# Nanobody mutations against a helical site on a Caulobacter DUF1801 protein

A helix-borne arginine was the most distinctive residue of the site studied on the target, a DUF1801 domain-containing protein from Caulobacter. The binder was a 117-residue nanobody, numbered here sequentially rather than by an antibody scheme. All structures and binding effects were computed and would need experiments to confirm them.

Target sequence: MVQSRAANVDDFMQEVAPERRPALDQLRTLCLRAFGPESECMAFGMPAYGPPKLPWIAFNSQKQHIAFYVGQTAMEAFSARLADIDHGKGCVRWRRPDKMDFDLIADMLEHVRLRTKQDPA

Starting nanobody: QVQLVESGGGLVQSGDSLRLSCTASGRLSNLAFIGWYRQAPGKRRELVADISRRGNTEYADSVKGRFTISRDNTKDTVYLQMNSLKPEDTAVYYCNAVSIRGAGFYWGKGTQVTVSS

Modelled complex:
């Protein structure tokens, strides 16, 4: 996985391929609204939201797919809705930006936001 | 593309109640989050209350127990019920939303709330 050397998310977005940029902009907008601009940082070479050493959320544009990292607890909570979607232990993947399920993404972000309020730190 | 129109602001006395409305030009179901920010003179715009499309709410600590956000999907309108108003609540109140159907923040023009002592 190629990690970005961008200093901030604005610069990272300039590195994203034009065909993926609208979808990543949409993902970024949702993340900023859910967690606030103070939560946004670059961590592990990608846009992240939360504490820099242990972000709640991250996303990246990788060679073969867009990756959305929400952590194992959220992946388990949404396991039924993830059944037909490419996913790993802590992330969801989409090869094509037009196939990204933003209804699911919004619900997962809400789930993570609620957990950060109930279980801060 | 989405327009937000606020109403319900005004001048009230300390201890009074006021209800703000924010009507969206599109369906509320297409908005992931919609809520209220406020900005007092010389201060940063701050989140007051927020409601997700699933109905989960968040409030600033300064308004918890006094303010209630709610939504009516049939009228594409979000309400902020403001009880026990204080002079410190004086600000321009802005409706804000984000869509699940595209990037971008949508802001209303704002409505003034002034609370006299």
């Amino acid at each position: 996985m190629v990690q970005s050397r961008a200093a901030n998310v604005d610069d990272f977005m300039q590195e994203v391929a034009p065909e993926r940029r609208p979808a990543l902009d949409q993902l970024r907008t949702l993340c900023l609204r859910a967690f606030g601009p103070e939560s946004e940082c670059m961590a592990f070479g990608m846009p992240a939201y939360g504490p820099p050493k242990l972000p709640w959320i991250a996303f990246n544009s990788q060679k073969q797919h867009i990756a959305f990292y929400v952590g194992q607890t959220a992946m388990e909570a949404f396991s039924a809705r993830l059944a037909d979607i490419d996913h790993g232990k802590g992330c969801v993947r989409w090869r094509r930006p037009d196939k990204m399920d933003f209804d699911l993404i919004a619900d997962m972000l809400e789930h993570v936001r609620l957990r950060t309020k109930q279980d801060p730190a | 593309q989405v327009q937000l129109v606020e109403s319900g602001g005004g001048l009230v006395q300390s201890g009074d109640s006021l209800r703000l409305s924010c009507t969206a030009s599109g369906r509320l179901s297409n908005l992931a989050f919609i809520g209220w920010y406020r900005q007092a003179p010389g201060k940063r715009r701050e989140l007051v209350a927020d409601i997700s499309r699933r109905g989960n709410t968040e409030y600033a600590d300064s308004v918890k127990g006094r303010f209630t956000i709610s939504r009516d999907n049939t009228k594409d309108t979000v309400y902020l019920q403001m009880n026990s108003l204080k002079p410190e609540d004086t600000a321009v109140y802005y409706c804000n939303a984000v869509s699940i159907r595209g990037a971008g923040f949508y802001w209303g023009k704002g409505t003034q709330v002034t609370v006299s002592s």

In the starting model, the arginine, target R33, met binder F33, D50, N96, V98 and F105. CDR2 faced the target's acidic D103, D107 and E110 and basic R113 and K117, while CDR3 ran past target D25, Q26 and T29. Each round compared a mutated nanobody with the parent, the best design up to that point.

## Round 1: F33Y + R53H + F105W

Binder F33 (CDR1) rested against target R33, A34 and R113, binder R53 (CDR2) formed salt bridges with target D103 and D107, and binder F105 (CDR3) lay on target T29 and R33. When assessed, the variant was predicted to underperform the parent badly. It had no reliable binding mode, and no single mutation could be blamed.

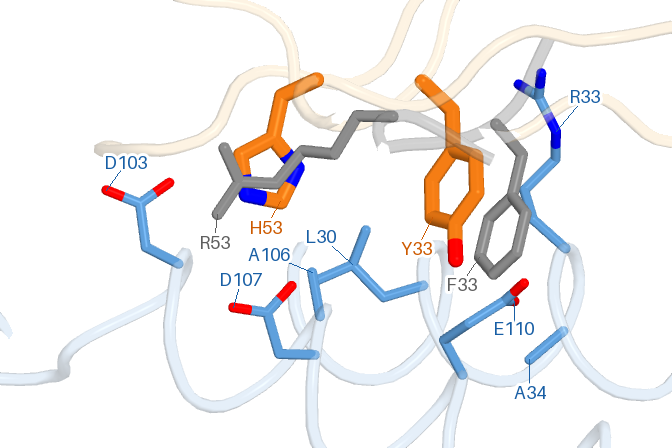
F33Y and R53H near target R33, E110 and D107, with old side chains gray, new ones orange and target residues blue. Each close-up shows one of several predicted models, with close polar atoms joined by dashes; the discussion ignores those that don't recur across predictions.

## Round 2: I34M + N56H + R101G

Binder I34 grazed target R33, binder N56 hydrogen-bonded to target E110 and touched L114, and binder R101 paired with target D103. The bottom line was much poorer predicted binding. No dependable complex emerged, perhaps because glycine cannot keep the salt bridge and histidine fitted poorly beside E110.

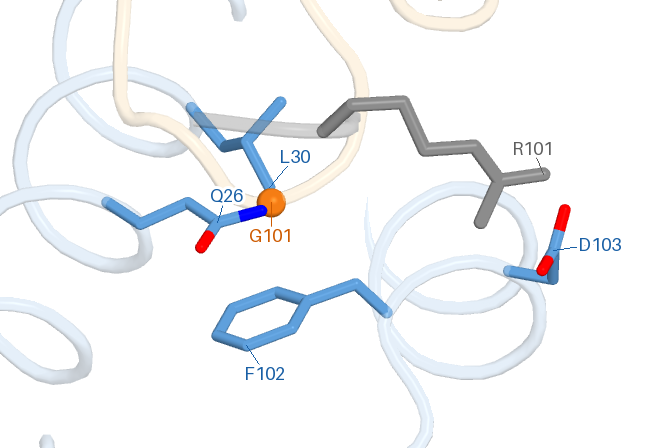
R101G on the parent's pose, near target F102 and D103.

## Round 3: F33Y + S99R + F105W

Binder F33 and F105 flanked target R33, while binder S99 only brushed target L30. Predicted affinity improved, and the variant became the parent.

Binder Y33 kept the ring contacts and added a hydrogen bond to target E110, as its hydroxyl allows. Binder R99 bonded to target Q26 through the backbone, and the larger W105 covered target L32 and R33. Any of these might have helped. Since round 1 shared both aromatic mutations, their success apparently depended on having S99R, keeping R53, or both.

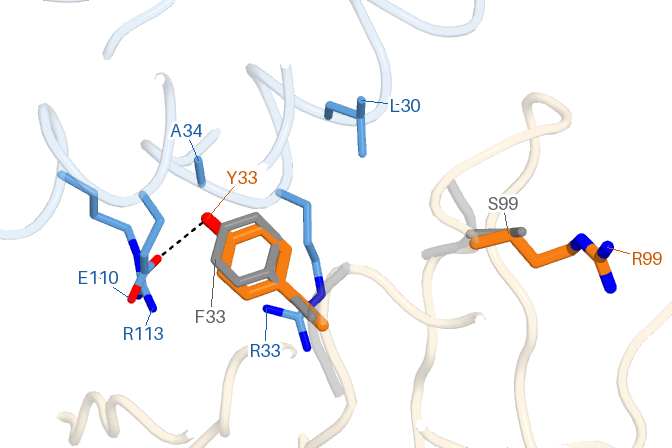
F33Y and S99R near target L30, R33, E110 and R113.

## Round 4: V98D + A103Q

In CDR3, binder V98 lay against target T29 and R33, and binder A103 touched target D25 and made a backbone hydrogen bond to Q26. In binding terms, the modelled variant was severely impaired. Its placement was uncertain; burying aspartate in place of valine may have been costly, even beside an arginine.

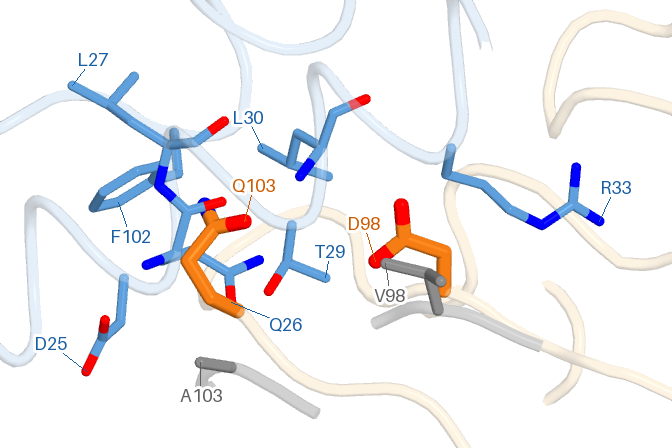
V98D and A103Q on the parent's pose, near target D25, Q26, T29 and R33.

## Round 5: R53Y + G102V

Binder R53 bridged target D103 and D107, and binder G102 skimmed target Q26. The variant's computed affinity appeared far lower than the parent's. No convincing pose was found. Tyrosine might have been too bulky, or valine too restrictive for the CDR3 backbone.

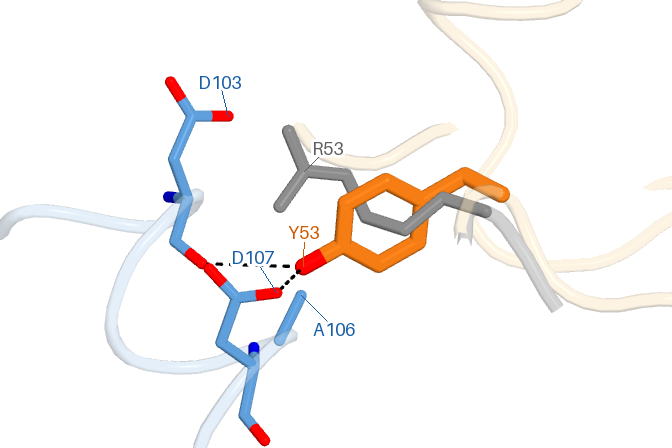
R53Y near target D103, A106 and D107.

## Round 6: A103P

Binder A103 sat against target D25, with its backbone bonded to Q26. On assessment, the variant was predicted to perform about like the parent, which was retained. Proline, which has no backbone NH, kept only a faint contact with target Q26, suggesting that the alanine's contacts were dispensable or offset by a stiffer loop.

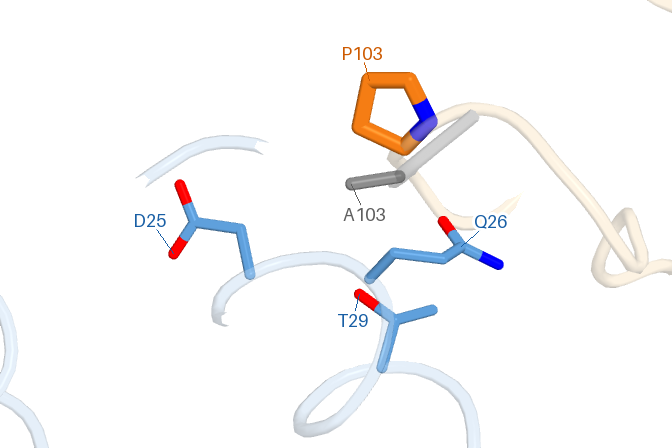
A103P near target D25, Q26 and T29.

## Round 7: Y33E + N96W + I100N

Binder Y33 contacted target R33, A34, E110 and R113, and binder N96 hydrogen-bonded to target R33. Binder I100 leaned on target F102 and D103, with a backbone bond to Q26. The net result was far poorer predicted binding, without a trustworthy pose. Glutamate may have repelled target E110, tryptophan crowded target R33, or asparagine weakened nonpolar packing.

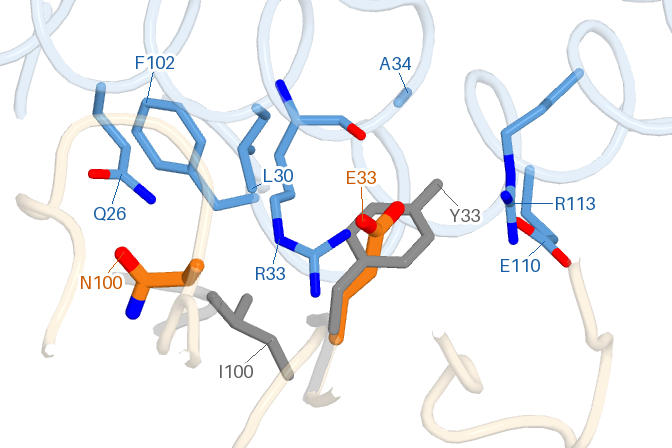
Y33E and I100N on the parent's pose, near target Q26, R33, F102 and E110.

## Round 8: E58N + G102R + W105F

Binder E58 lay along target R113 and formed a salt bridge with K117, binder G102 grazed target Q26, and binder W105 covered target L32 and R33. Predicted affinity was heavily compromised. No clear pose resulted, leaving the cause open, although phenylalanine at binder position 105 had been compatible with the starting complex.

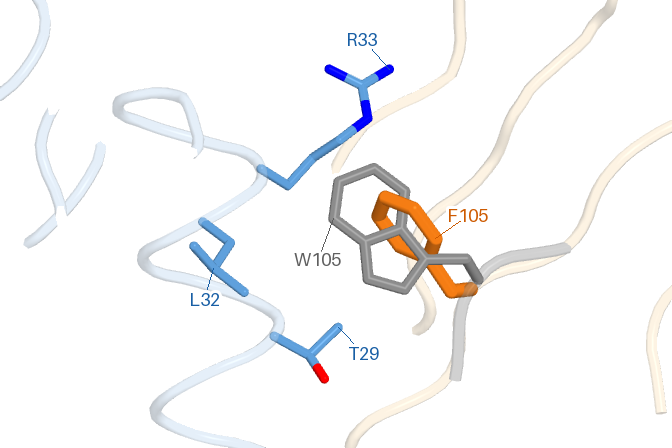
W105F on the parent's pose, near target T29, L32 and R33.

## Round 9: R53H

Binder R53 paired with target D103 and D107. For binding, the variant was modelled as impaired, and it was not kept. Binder H53 hydrogen-bonded to target D107 and packed against A106, which binder I100 also reached. In this parent, those contacts apparently did not repay the lost salt bridges.

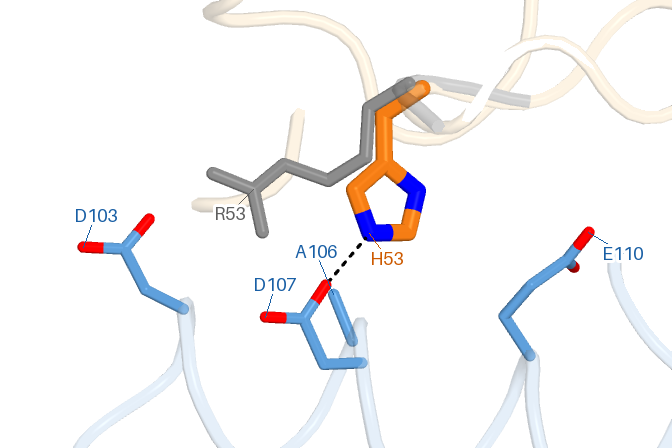
R53H near target D103, A106, D107 and E110.

## Round 10: G35R

Binder G35 lay at the margin of target R33. Compared with the parent, the variant seemed to have much lower predicted affinity. No credible complex formed, probably because a long, positive side chain had little room so close to the target's arginine.

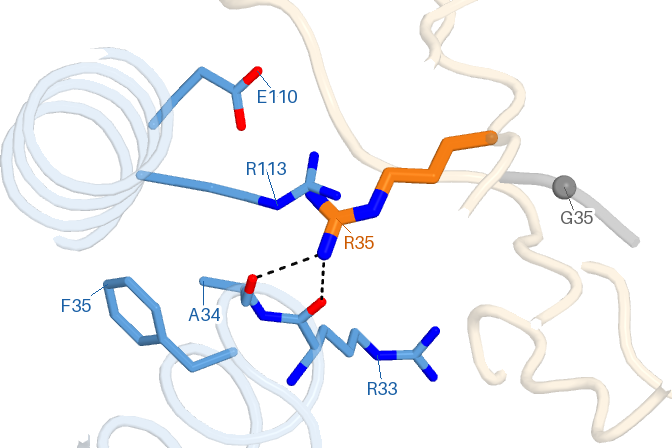
G35R near target R33, A34 and R113.

## Round 11: D50W + S52W + R53Y

In CDR2, binder D50 formed salt bridges with target R33 and R113, binder S52 hydrogen-bonded to target E110, and binder R53 paired with target D103 and D107. The assessed variant fell far below the parent in predicted binding. It could not be placed reliably, plausibly because bulky rings had replaced polar groups matched to a charged surface.

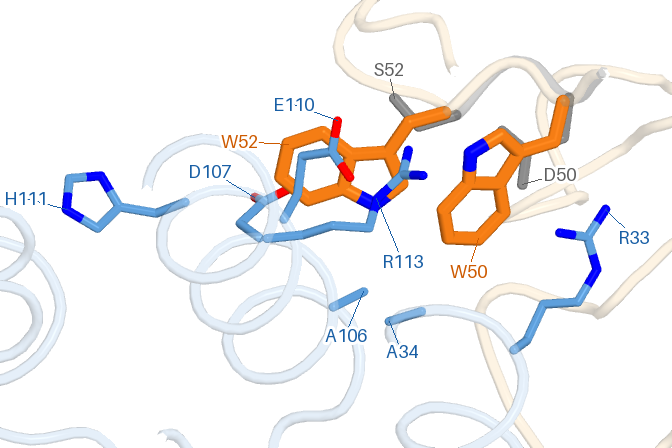
D50W and S52W on the parent's pose, near target R33, E110 and R113.

## Round 12: R99E + R101H + W105F

Binder R99 had a backbone bond to target Q26, binder R101 a salt bridge to target D103, and binder W105 contacts with target L32 and R33. Overall, predicted binding was much poorer, and the pose was unresolved. Making CDR3 less positive near the target's aspartates may have contributed, as may the smaller ring.

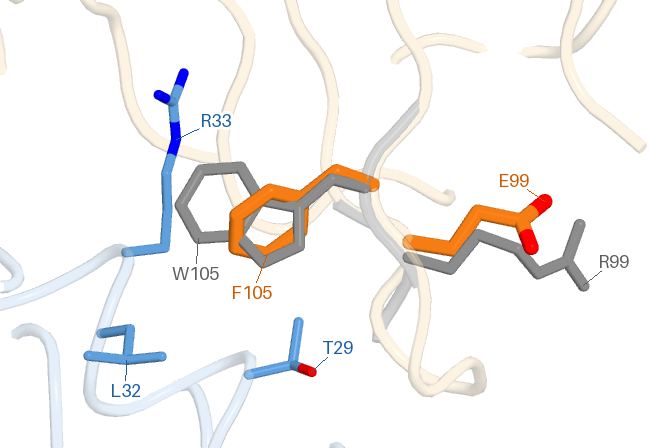
W105F and R99E, with target T29, L32 and R33.

## Round 13: R53Q + R54H

Both binder arginines paired with target D107; R53 also reached target D103, while R54 lay near the like-charged target R81. Computed affinity was severely compromised. With no reliable pose, one inference was that losing both positive charges outweighed any relief near R81.

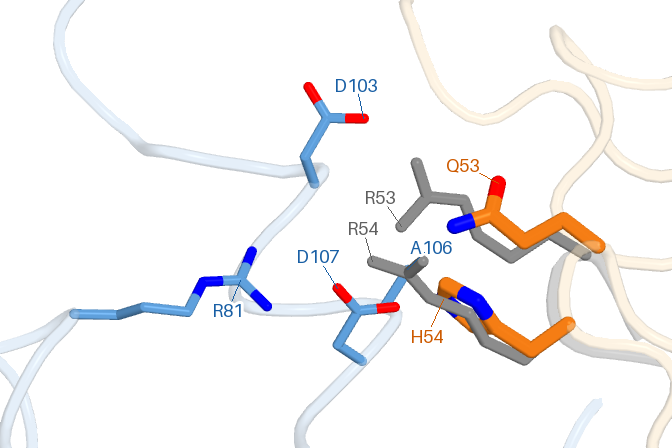
R53Q and R54H on the parent's pose, near target R81, D103 and D107.

## Round 14: E58L + A103P

Binder E58 lay against target R113 and K117, forming a salt bridge with the latter, and binder A103 contacted target D25 and Q26. Binding was modelled as improved, making this the new parent.

Binder L58 still packed against both basic residues, while P103 only brushed target Q26. Because A103P alone had been neutral in the same parent, E58L was the likely source of the gain. Leucine may suit the nonpolar stems of arginine and lysine better, and an exposed salt bridge often contributes little.

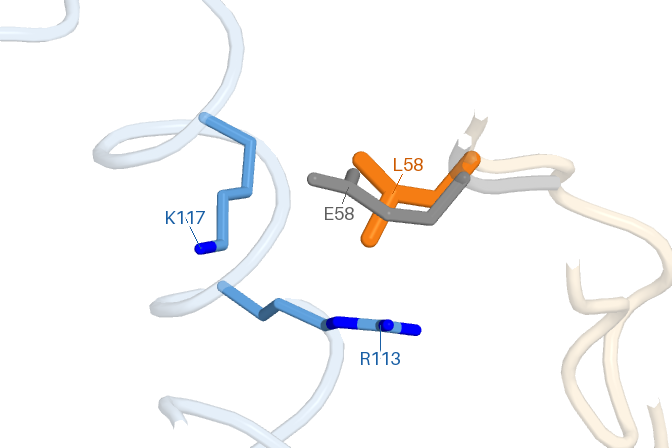
E58L near target R113 and K117.

## Round 15: R53K + I100V + G102N

Binder R53 paired with target D103 and D107 and also bonded to the D103 backbone. Binder I100 packed against target F102, D103 and A106, and both it and binder G102 made backbone bonds to target Q26. The variant's predicted affinity appeared far lower than the parent's. No firm pose emerged despite the modest chemical changes, suggesting that exact shape mattered at one or more of these positions.

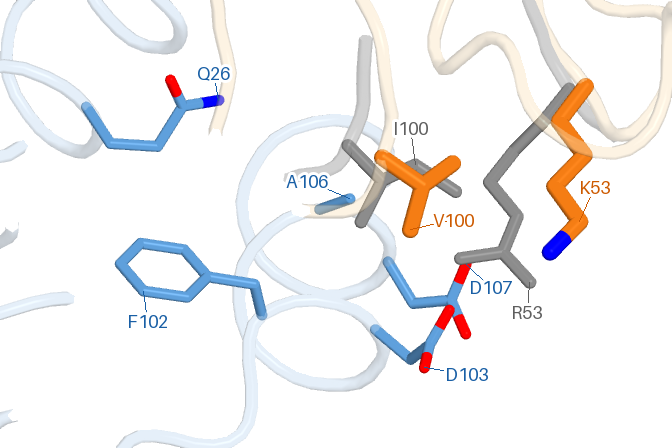
I100V and R53K on the parent's pose, near target F102, D103, A106 and D107.

## Round 16: I100L + W105Q

Binder I100 contacted target Q26, F102, D103 and A106, and binder W105 covered target L32 and R33. Once assessed, the variant was predicted to trail the parent by a wide margin.

The nanobody shifted. Binder L100 formed a backbone-to-backbone bond with target F102 and touched D103, and binder Q105 bonded to target T29. Binder Y33 gained target L30 but lost A34, E110 and R113. Removing the large ring or altering the branching at binder position 100 may have unseated the interface.

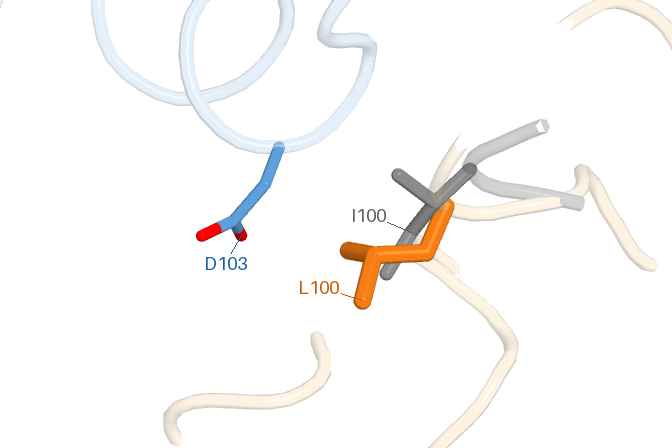
I100L near target D103, with the parent laid onto the variant's pose.

## Round 17: L58M + R101L

Binder L58 rested on target R113 and K117, and binder R101 paired with target D103. The upshot was much poorer predicted binding. Binder M58 touched only target R113, and binder L101 packed against target F102 without the salt bridge. Either loss could have been responsible.

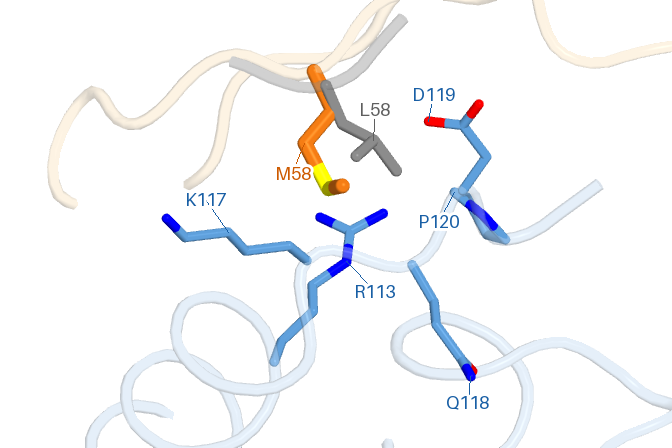
L58M near target R113 and K117.

## Round 18: R53H

Binder R53 formed salt bridges with target D103 and D107 and a hydrogen bond to the D103 backbone. Predicted affinity improved, and the mutation was carried forward.

Binder H53 packed against target A106 and bonded to D107, just as in round 9, where it had fared worse. The parent had since acquired E58L + A103P, so the effect apparently depended on background. The contacts did not explain the reversal.

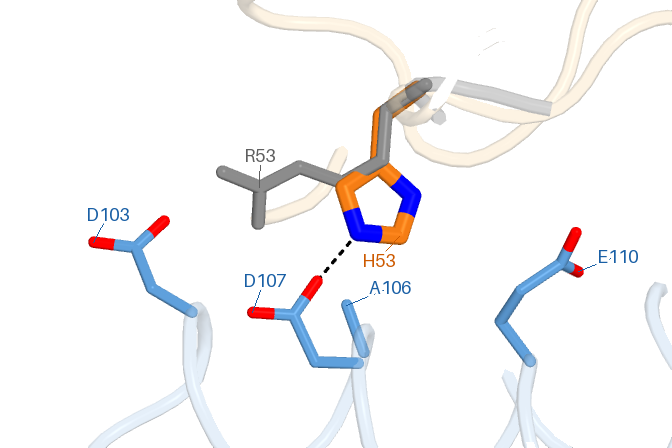
R53H beside target D103, A106, D107 and E110.

## Round 19: G35P

Binder G35 made only marginal contact with target R33. Modelled binding was greatly impaired, with no dependable pose. Proline may have distorted the strand; together with G35R, this suggested that the position had little room for a side chain.

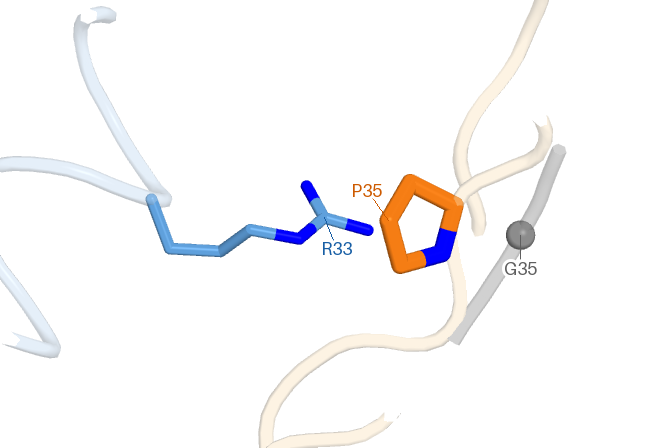
G35P on the parent's pose, near target R33.

## Final design

The best design overall came from round 18 and carried F33Y + R53H + E58L + S99R + A103P + F105W. It had a confidently modelled interface and was predicted to bind far better than the starting nanobody.

Final nanobody: QVQLVESGGGLVQSGDSLRLSCTASGRLSNLAYIGWYRQAPGKRRELVADISHRGNTLYADSVKGRFTISRDNTKDTVYLQMNSLKPEDTAVYYCNAVRIRGPGWYWGKGTQVTVSS

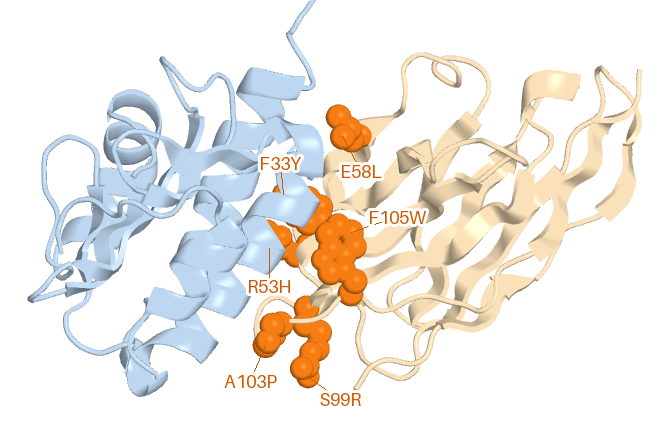
The final complex, with the target pale blue, the binder pale orange and side chains that differ from the start as orange spheres.

## What the predictions favored at this site

The predictions favored enclosing target R33 with binder aromatics Y33, Y37 and W105, nonpolar V98, and polar partners D50 and N96. Target E110 was served by hydrogen bonds from binder Y33, S52 and N56. Target D103 and D107 were matched by positive binder R101 and R54, while binder position 53 preferred arginine or histidine depending on background. Along target R113 and K117, leucine at binder position 58 appeared preferable to glutamate. In CDR3, the best model bonded to target Q26 through the backbone and set binder I100 against target F102 and A106, with proline tolerated at binder position 103.

The clearest predicted liability was replacing binder G35 with arginine or proline. Less certainly, because these mutations came in groups, the predictions argued against bulky rings at binder positions 50 and 52, acids at 33, 98 and 99, loss of charge at 54 or 101, and replacement of binder I100, G102 or W105.